# A nanobody against bacterial B42, side chain by side chain

A tryptophan projects from a helix of the bacterial protein B42, in a site lined with leucines and isoleucines and edged by arginines. Our binder is a nanobody modelled against this surface. Every structure and outcome here is a computed prediction, plausible but untested by experiment.

Target: MIEAGLDILTLAEVASYLRVTKRTLYRLAQEGTLPAFKLGGTWRFRRDELNQWITENIGKQRIGDP

Starting nanobody: QVKLQQSGGGLVQPGGSLRLSCAASESISRFLAMGWYRQAPGNQRELVATILAFGTTDYADSVKGRFTISRDNAKNTVYLQMNNLEPGDTAVYYCNLARLLSSGGIEDYWGQGTQVTVSS

Folding the sequences together gives this model.
């Protein structure tokens, strides 16, 4: 099913969505900054884990702060 | 620097509807998340609705079925359609856009706030 293919994302797909370079996302994955796992030597991302991470990290700055 | 301009609030009777708008100074497709928060006097700011990765939407339980978040990428605008409004929805509503920094941090941008008042 198409929905099942969207549950596991490649580094290229996530980098495009998050508007960062693949090099930056690769570094962040290696550092453990955001949820990622390796499959066959390449970084993969679970959509639900990525969205949970986004939810936990957005809205933290005070309104009006730079 | 991203600027967010809100519009669409006001005074409405219970059961009424409003649509809030949040226009961004750059493409909203460049943000990992966008959403609406609200704050009533004496309360903490609460998340109302978000658009997350790959278009997934999420809503606070108190607004499910009544509010709908949407976006128009061509207009760089995020909307909150609020139907069947109740006095408990009275608050200042803030739009929020968030993006991932190359450092790995999340940067939030906030609109100026729009008052919504629901009273008979």
């Amino acid at each position: 099913m198409i929905e099942a293919g969207l549950d596991i994302l490649t580094l290229a797909e996530v980098a495009s969505y998050l508007r960062v370079t693949k090099r930056t996302l690769y570094r962040l994955a290696q550092e453990g900054t955001l949820p990622a796992f390796k499959l066959g030597g390449t970084w993969r991302f679970r959509r639900d884990e990525l969205n949970q991470w986004i939810t936990e990290n957005i809205g933290k700055q005070r309104i009006g702060d730079p | 620097q991203v600027k967010l301009q809100q519009s669409g609030g006001g005074l409405v009777q219970p059961g009424g509807s409003l649509r809030l708008s949040c226009a961004a100074s750059e493409s909203i497709s460049r943000f990992l998340a966008m959403g609406w928060y609200r704050q009533a006097p004496g309360n903490q700011r609460e998340l109302v609705a978000t658009i997350l990765a790959f278009g997934t939407t999420d809503y606070a339980d108190s607004v499910k079925g009544r509010f709908t978040i949407s976006r128009d990428n061509a207009k760089n605008t995020v909307y909150l359609q609020m139907n069947n409004l109740e006095p408990g929805d009275t608050a200042v509503y803030y739009c929020n856009l968030a993006r991932l920094l190359s450092s790995g941090g999340i940067e939030d941008y906030w609109g100026q706030g729009t008052q919504v008042t629901v009273s008979s």

Numbering is sequential along each chain and follows no antibody scheme. Replacements are always in the binder, and each trial builds on the parent, the best design so far.

## Trial 1

Methionine goes in place of Leu32, tyrosine of Ala98 and threonine of Gly104. Leu32 rests on target Leu18 and Ile54, Ala98 on Ile58, and Gly104 only grazes B42. With these replacements, the predicted complex is much weaker. No reliable pose emerges; larger side chains may crowd the interface.

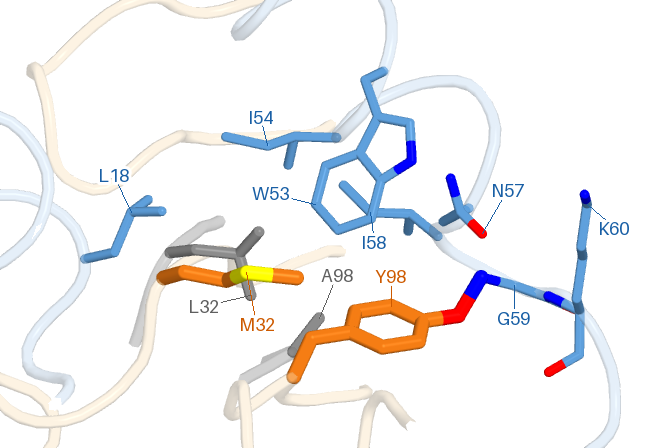
Methionine in place of Leu32 and tyrosine of Ala98 near target Leu18, Ile54 and Ile58, with old side chains gray, new ones orange and target residues blue. Throughout, dashed lines are the polar contacts of just the one model drawn; some don't hold up in repeat predictions, and the text doesn't count them.

## Trial 2

Methionine goes in place of Arg30, which brushes target Arg19, and aspartate in place of Phe54, which lies against target Leu9, Tyr17 and Arg47. This variant is predicted to gain affinity and becomes the parent. Asp54 still touches Tyr17, forms a salt bridge with Arg47 and hydrogen-bonds to target Asn51. Charge pairing probably helps, though Met30, still peripheral, may contribute.

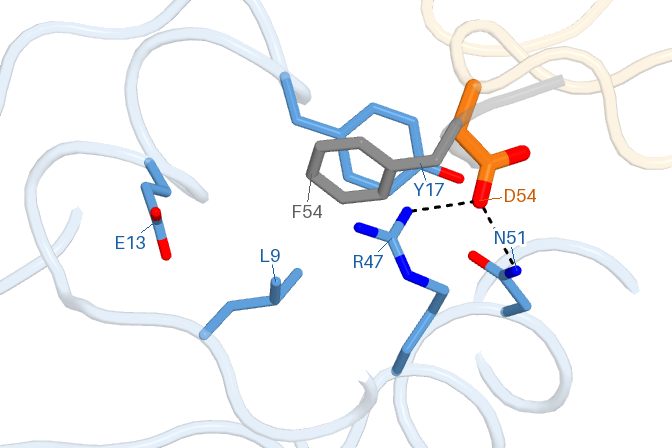
Aspartate in place of Phe54, beside target Tyr17, Arg47 and Asn51.

## Trial 3

Lysine goes in place of Ala53, which touches target Tyr17, and glutamine in place of Asp108, which hydrogen-bonds to the backbone of target Gly59, Lys60 and Gln61. Grafting these onto the parent greatly loosens its modelled grip. The backbone bonds vanish and Lys53 brings positive charge near target Arg19; either could be costly.

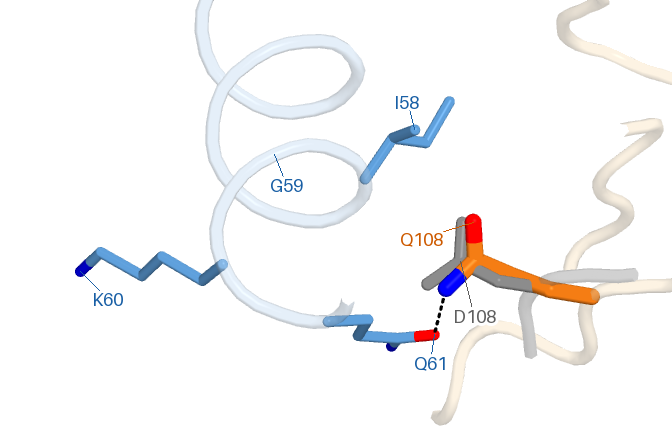
Glutamine in place of Asp108, alongside target Ile58 through Gln61.

## Trial 4

Aspartate goes in place of Ser29 and glycine in place of Ser102, whose backbones hydrogen-bond to target Arg19 and Arg27 respectively. Afterwards, predicted affinity roughly matches that of the parent, which is retained. Both bonds survive, presumably because neither needs the serine side chain.

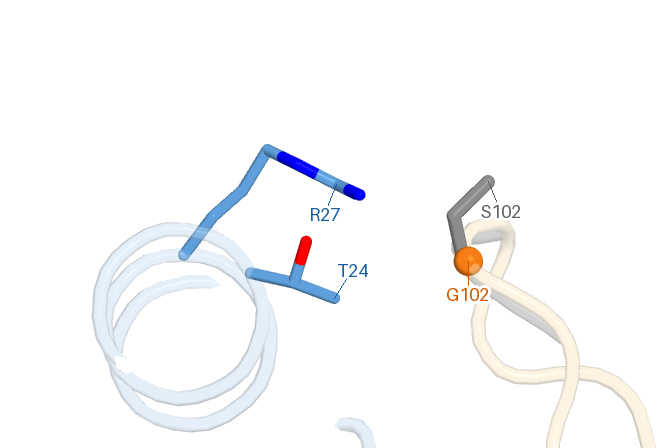
Glycine in place of Ser102, near target Thr24 and Arg27.

## Trial 5

Phenylalanine returns in place of Asp54, the partner of target Arg47 and Asn51, with isoleucine in place of Thr56, which skims Asn51. Relative to the parent, computed binding deteriorates. Phe54 keeps only the contact with target Tyr17, and Ile56 hardly engages, suggesting that the aspartate's polar interactions matter.

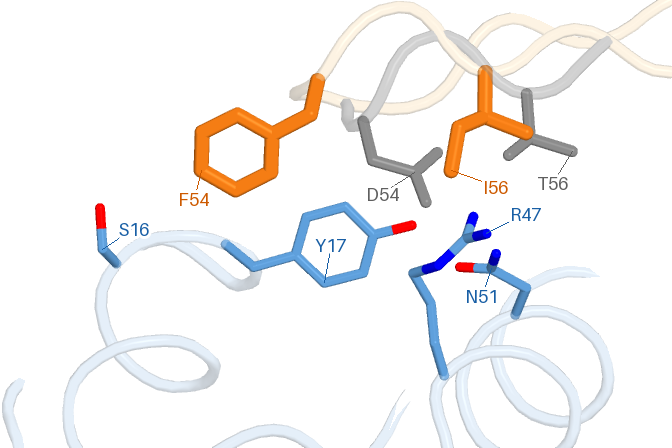
Phenylalanine in place of Asp54 and isoleucine of Thr56, near target Tyr17, Arg47 and Asn51.

## Trial 6

Alanine goes in place of Leu52, which leans on target Asn51, and tyrosine in place of Leu100, which sits against target Leu18 and Val20. The predicted outcome is a steep decline in binding. Without a dependable pose, lost packing at 52 and excess bulk at 100 remain guesses.

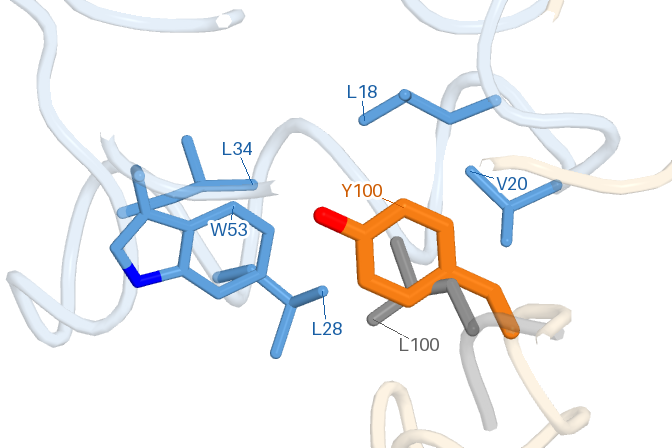
Tyrosine in place of Leu100, overlaid on the parent's pose near target Leu18, Val20 and Trp53.

## Trial 7

The same leucines change, with glycine in place of Leu52 and asparagine of Leu100, plus serine in place of Gly104, which grazes target Leu28, Thr33 and Trp53. With these introduced, the modelled complex is far weaker. Its geometry is uncertain, but a polar amide plausibly suits Leu100's greasy surroundings poorly.

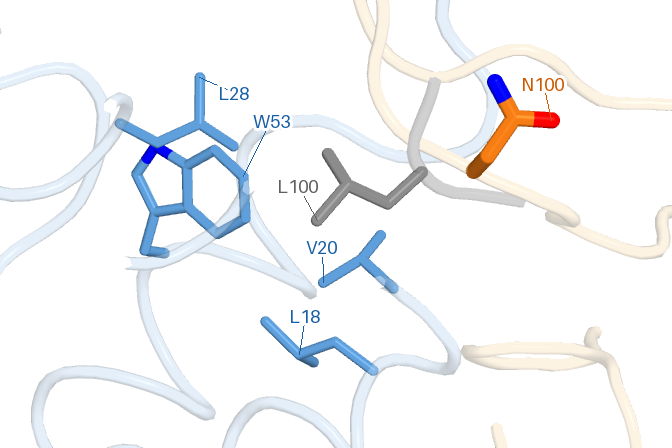
Asparagine in place of Leu100, overlaid on the parent's pose near target Leu18, Val20 and Leu28.

## Trial 8

Serine alone goes in place of Leu32, which contacts target Leu18 and Ile54. The variant is expected to lose much of its affinity. Ser32 scarcely reaches Leu18, and binder Asp108 loses its bonds to target Lys60 and Gln61. Hydrophobic packing here seems to steady the wider interface.

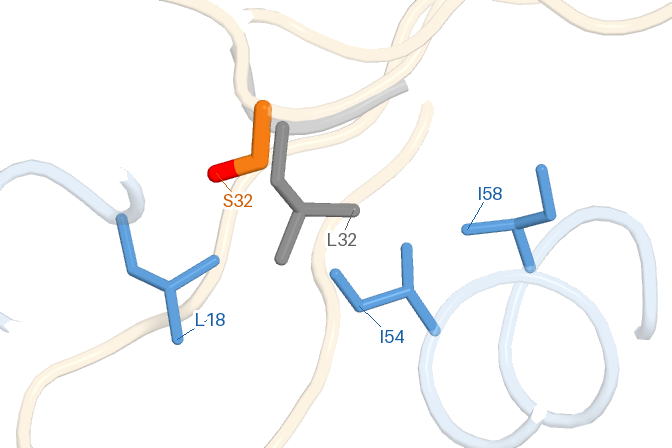
Serine in place of Leu32, facing target Leu18, Ile54 and Ile58.

## Trial 9

Methionine goes in place of Ser29, backbone-bonded to target Arg19, and valine in place of Leu52, which meets target Asn51. Together they loosen the parent's predicted grip. The backbone bond persists while Val52 shifts to target Ile54, so the shorter side chain is the likelier cause.

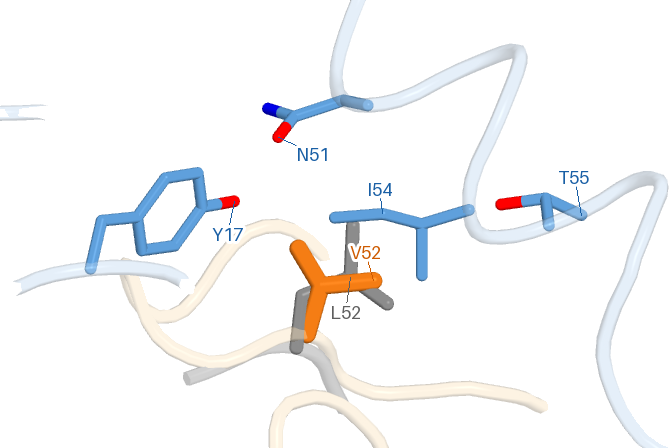
Valine in place of Leu52, near target Asn51, Ile54 and Thr55.

## Trial 10

Glutamate goes in place of Asp54, which engages target Tyr17, Arg47 and Asn51, and methionine in place of Ser102, backbone-bonded to target Arg27. The binder then shows a loss in computed affinity. Met102 keeps its bond, and Glu54 keeps the salt bridge but trades Asn51 for the Tyr17 backbone. Length may matter as well as charge.

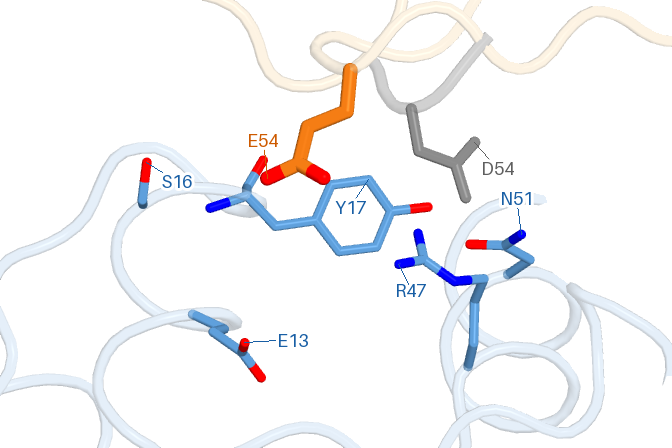
Glutamate in place of Asp54, beside target Tyr17, Arg47 and Asn51.

## Trial 11

Serine goes in place of Asn96, which brushes target Gly59, and alanine in place of Ile106, which spans target Trp53, Asn57 and Ile58. Predicted binding deteriorates sharply. Ser96 has no lasting contact, Ala106 reaches only Ile58, and other contacts rearrange. Uncovering the helix probably explains much of the loss.

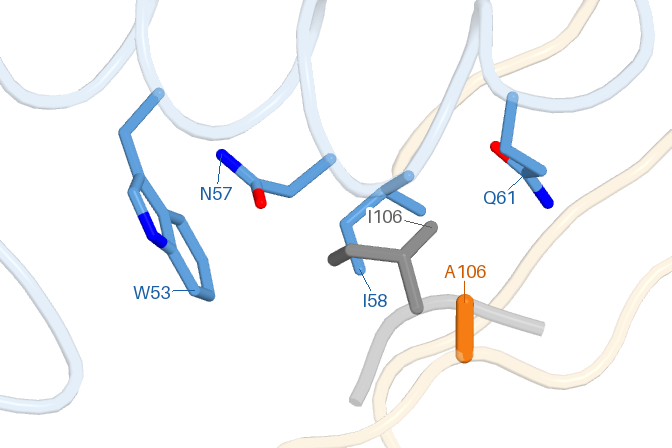
Alanine in place of Ile106, facing target Trp53, Asn57 and Ile58.

## Trial 12

Arginine goes in place of Gly104, at the fringe of target Trp53, and glutamine in place of Asp108, which holds the target backbone from Gly59 to Gln61. The result is a large decline in modelled binding. Arg104 finds no stable partner, while Gln108 bonds to the backbone of target Asn57 and Gly59. As in trial 3, an amide seems a poor substitute for the carboxylate.

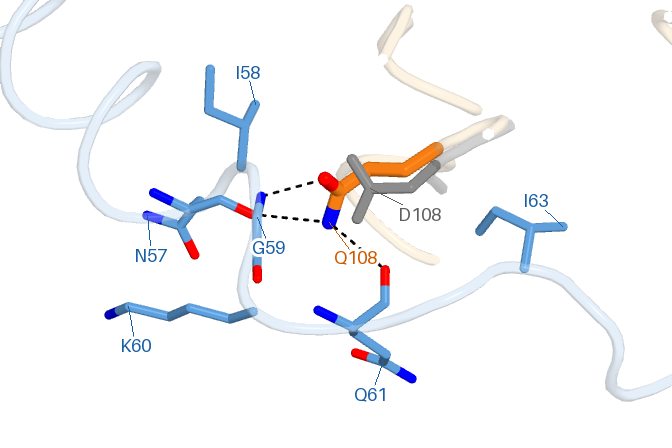
Glutamine in place of Asp108, alongside target Asn57 through Gln61.

## Trial 13

Tyrosine alone goes in place of Ala53, which touches target Tyr17. With it, the predicted complex is tighter, and this becomes the parent. Tyr53 nestles among target Tyr17, Leu18, Leu50, Asn51 and Ile54 and hydrogen-bonds to Asn51. Filling this space apparently outweighs the loss of two contacts, binder Asp54 with Tyr17 and binder Asp108's bond to target Gln61.

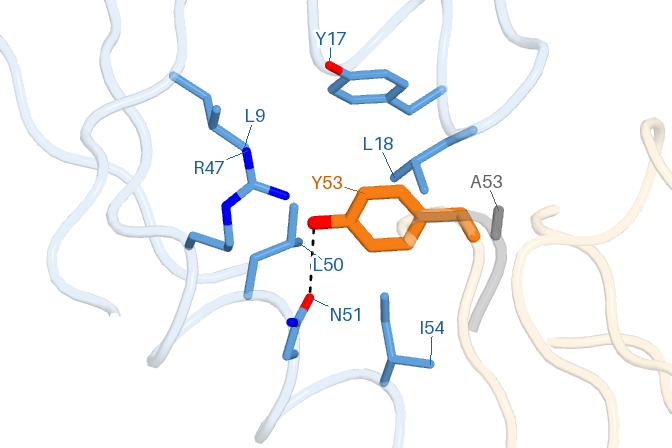
Tyrosine in place of Ala53, among target Tyr17, Leu18, Leu50, Asn51 and Ile54.

## Trial 14

Valine goes in place of both Leu100, on target Leu18 and Val20, and Ile106, on target Trp53, Asn57 and Ile58. The variant is predicted to lose affinity. Val100 exchanges Val20 for Trp53, and Val106 keeps the same partners. The smaller side chains likely bury less hydrophobic surface.

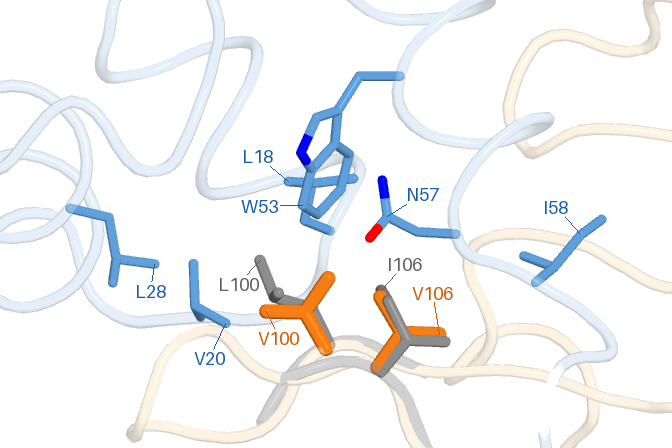
Valines in place of Leu100 and Ile106, near target Leu18, Val20, Trp53 and Ile58.

## Trial 15

Tyrosine goes in place of Leu32, glutamate of Asp54 and asparagine of Ser102. On the target, the first touches Leu18 and Ile54, the second Arg47 and Asn51, the third Arg27. These replacements greatly loosen the parent's computed grip. No convincing pose is available to explain why, though tyrosine may be too bulky at 32.

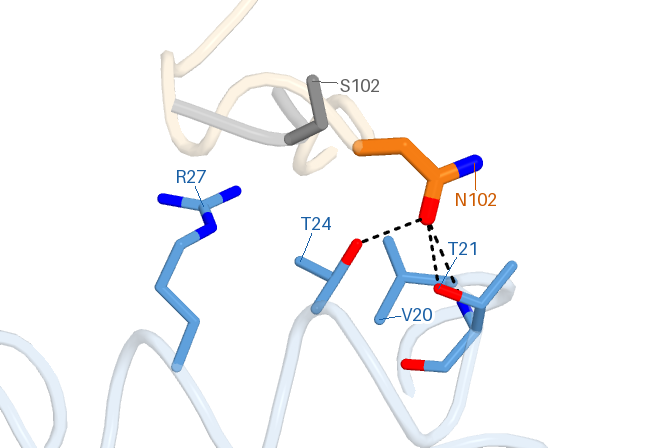
Asparagine in place of Ser102, near target Thr24 and Arg27.

## Trial 16

Aspartate goes in place of Met30, glutamine of Leu52 and proline of Tyr53. Met30 skims target Arg19, Leu52 meets target Asn51, and Tyr53 fills the neighbouring hollow. Afterwards, the binder shows a large loss in predicted affinity. Gln52 and Pro53 engage only target Tyr17, and binder Asp54 releases Asn51. Losing the ring is probably a major cost.

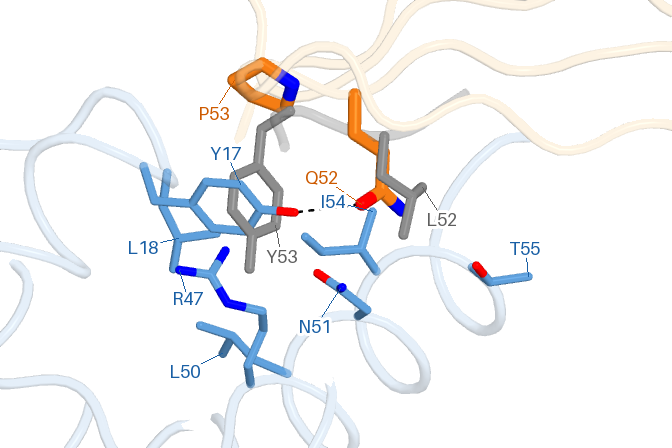
Proline in place of Tyr53 and glutamine of Leu52, near target Tyr17, Asn51 and Ile54.

## Trial 17

Isoleucine goes in place of Leu32, leucine of Asp58 and histidine of Asn96. Leu32 contacts target Leu18 and Ile54, Asp58 has no regular partner, and Asn96 grazes target Gly59. Relative to the parent, predicted binding improves, and all three are kept. Ile32 preserves the packing, Leu58 reaches target Thr55, His96 meets target Ile58, and binder Asp108 regains its bond to target Gln61. The broader footprint may explain the gain, but no replacement is isolated.

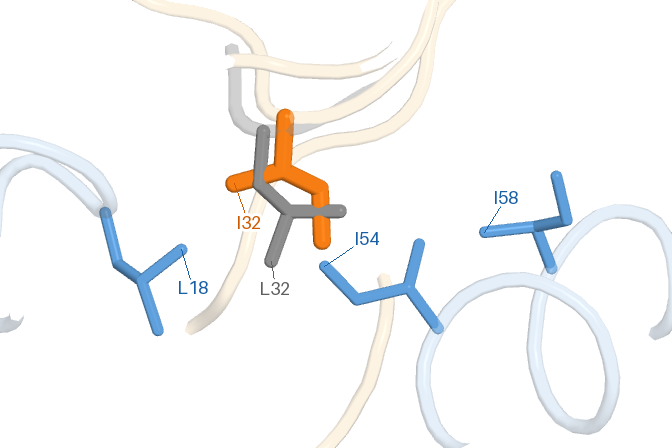
Isoleucine in place of Leu32, facing target Leu18, Ile54 and Ile58.

## What B42 wants from a binder

The best design comes from trial 17 and is predicted to bind far better than the start, with a confidently modelled interface. It carries Met30, Ile32, Tyr53, Asp54, Leu58 and His96.

Final nanobody: QVKLQQSGGGLVQPGGSLRLSCAASESISMFIAMGWYRQAPGNQRELVATILYDGTTLYADSVKGRFTISRDNAKNTVYLQMNNLEPGDTAVYYCHLARLLSSGGIEDYWGQGTQVTVSS

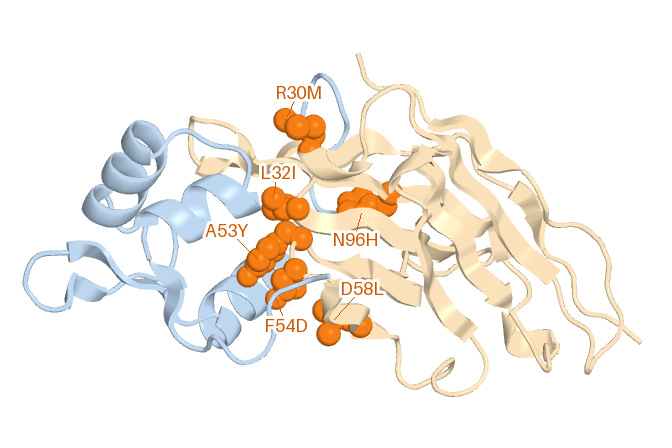
The final complex, with target pale blue, binder pale orange and side chains that differ from the start as orange spheres.

The predictions favor branched hydrophobic side chains across target Leu18, Val20, Trp53, Ile54 and Ile58: leucine or isoleucine at binder position 32, leucine at 100 and isoleucine at 106. Tyrosine at 53 is the only gain shown in isolation, and leucine appears preferable at 52. Met30, Leu58 and His96 are supported only in combination.

Around this core, they favor two binder aspartates, Asp54 for target Arg47 and Asn51, and Asp108 for the target backbone from Gly59 to Gln61. Binder positions 29 and 102 bond through their backbones and seem more permissive.

They disfavor shrinking the core side chains or making them polar, most clearly at 32. On evidence from combined replacements, they also argue against tyrosine at 32, 98 or 100, lysine or proline at 53, and exchanging either aspartate, even for a close relative.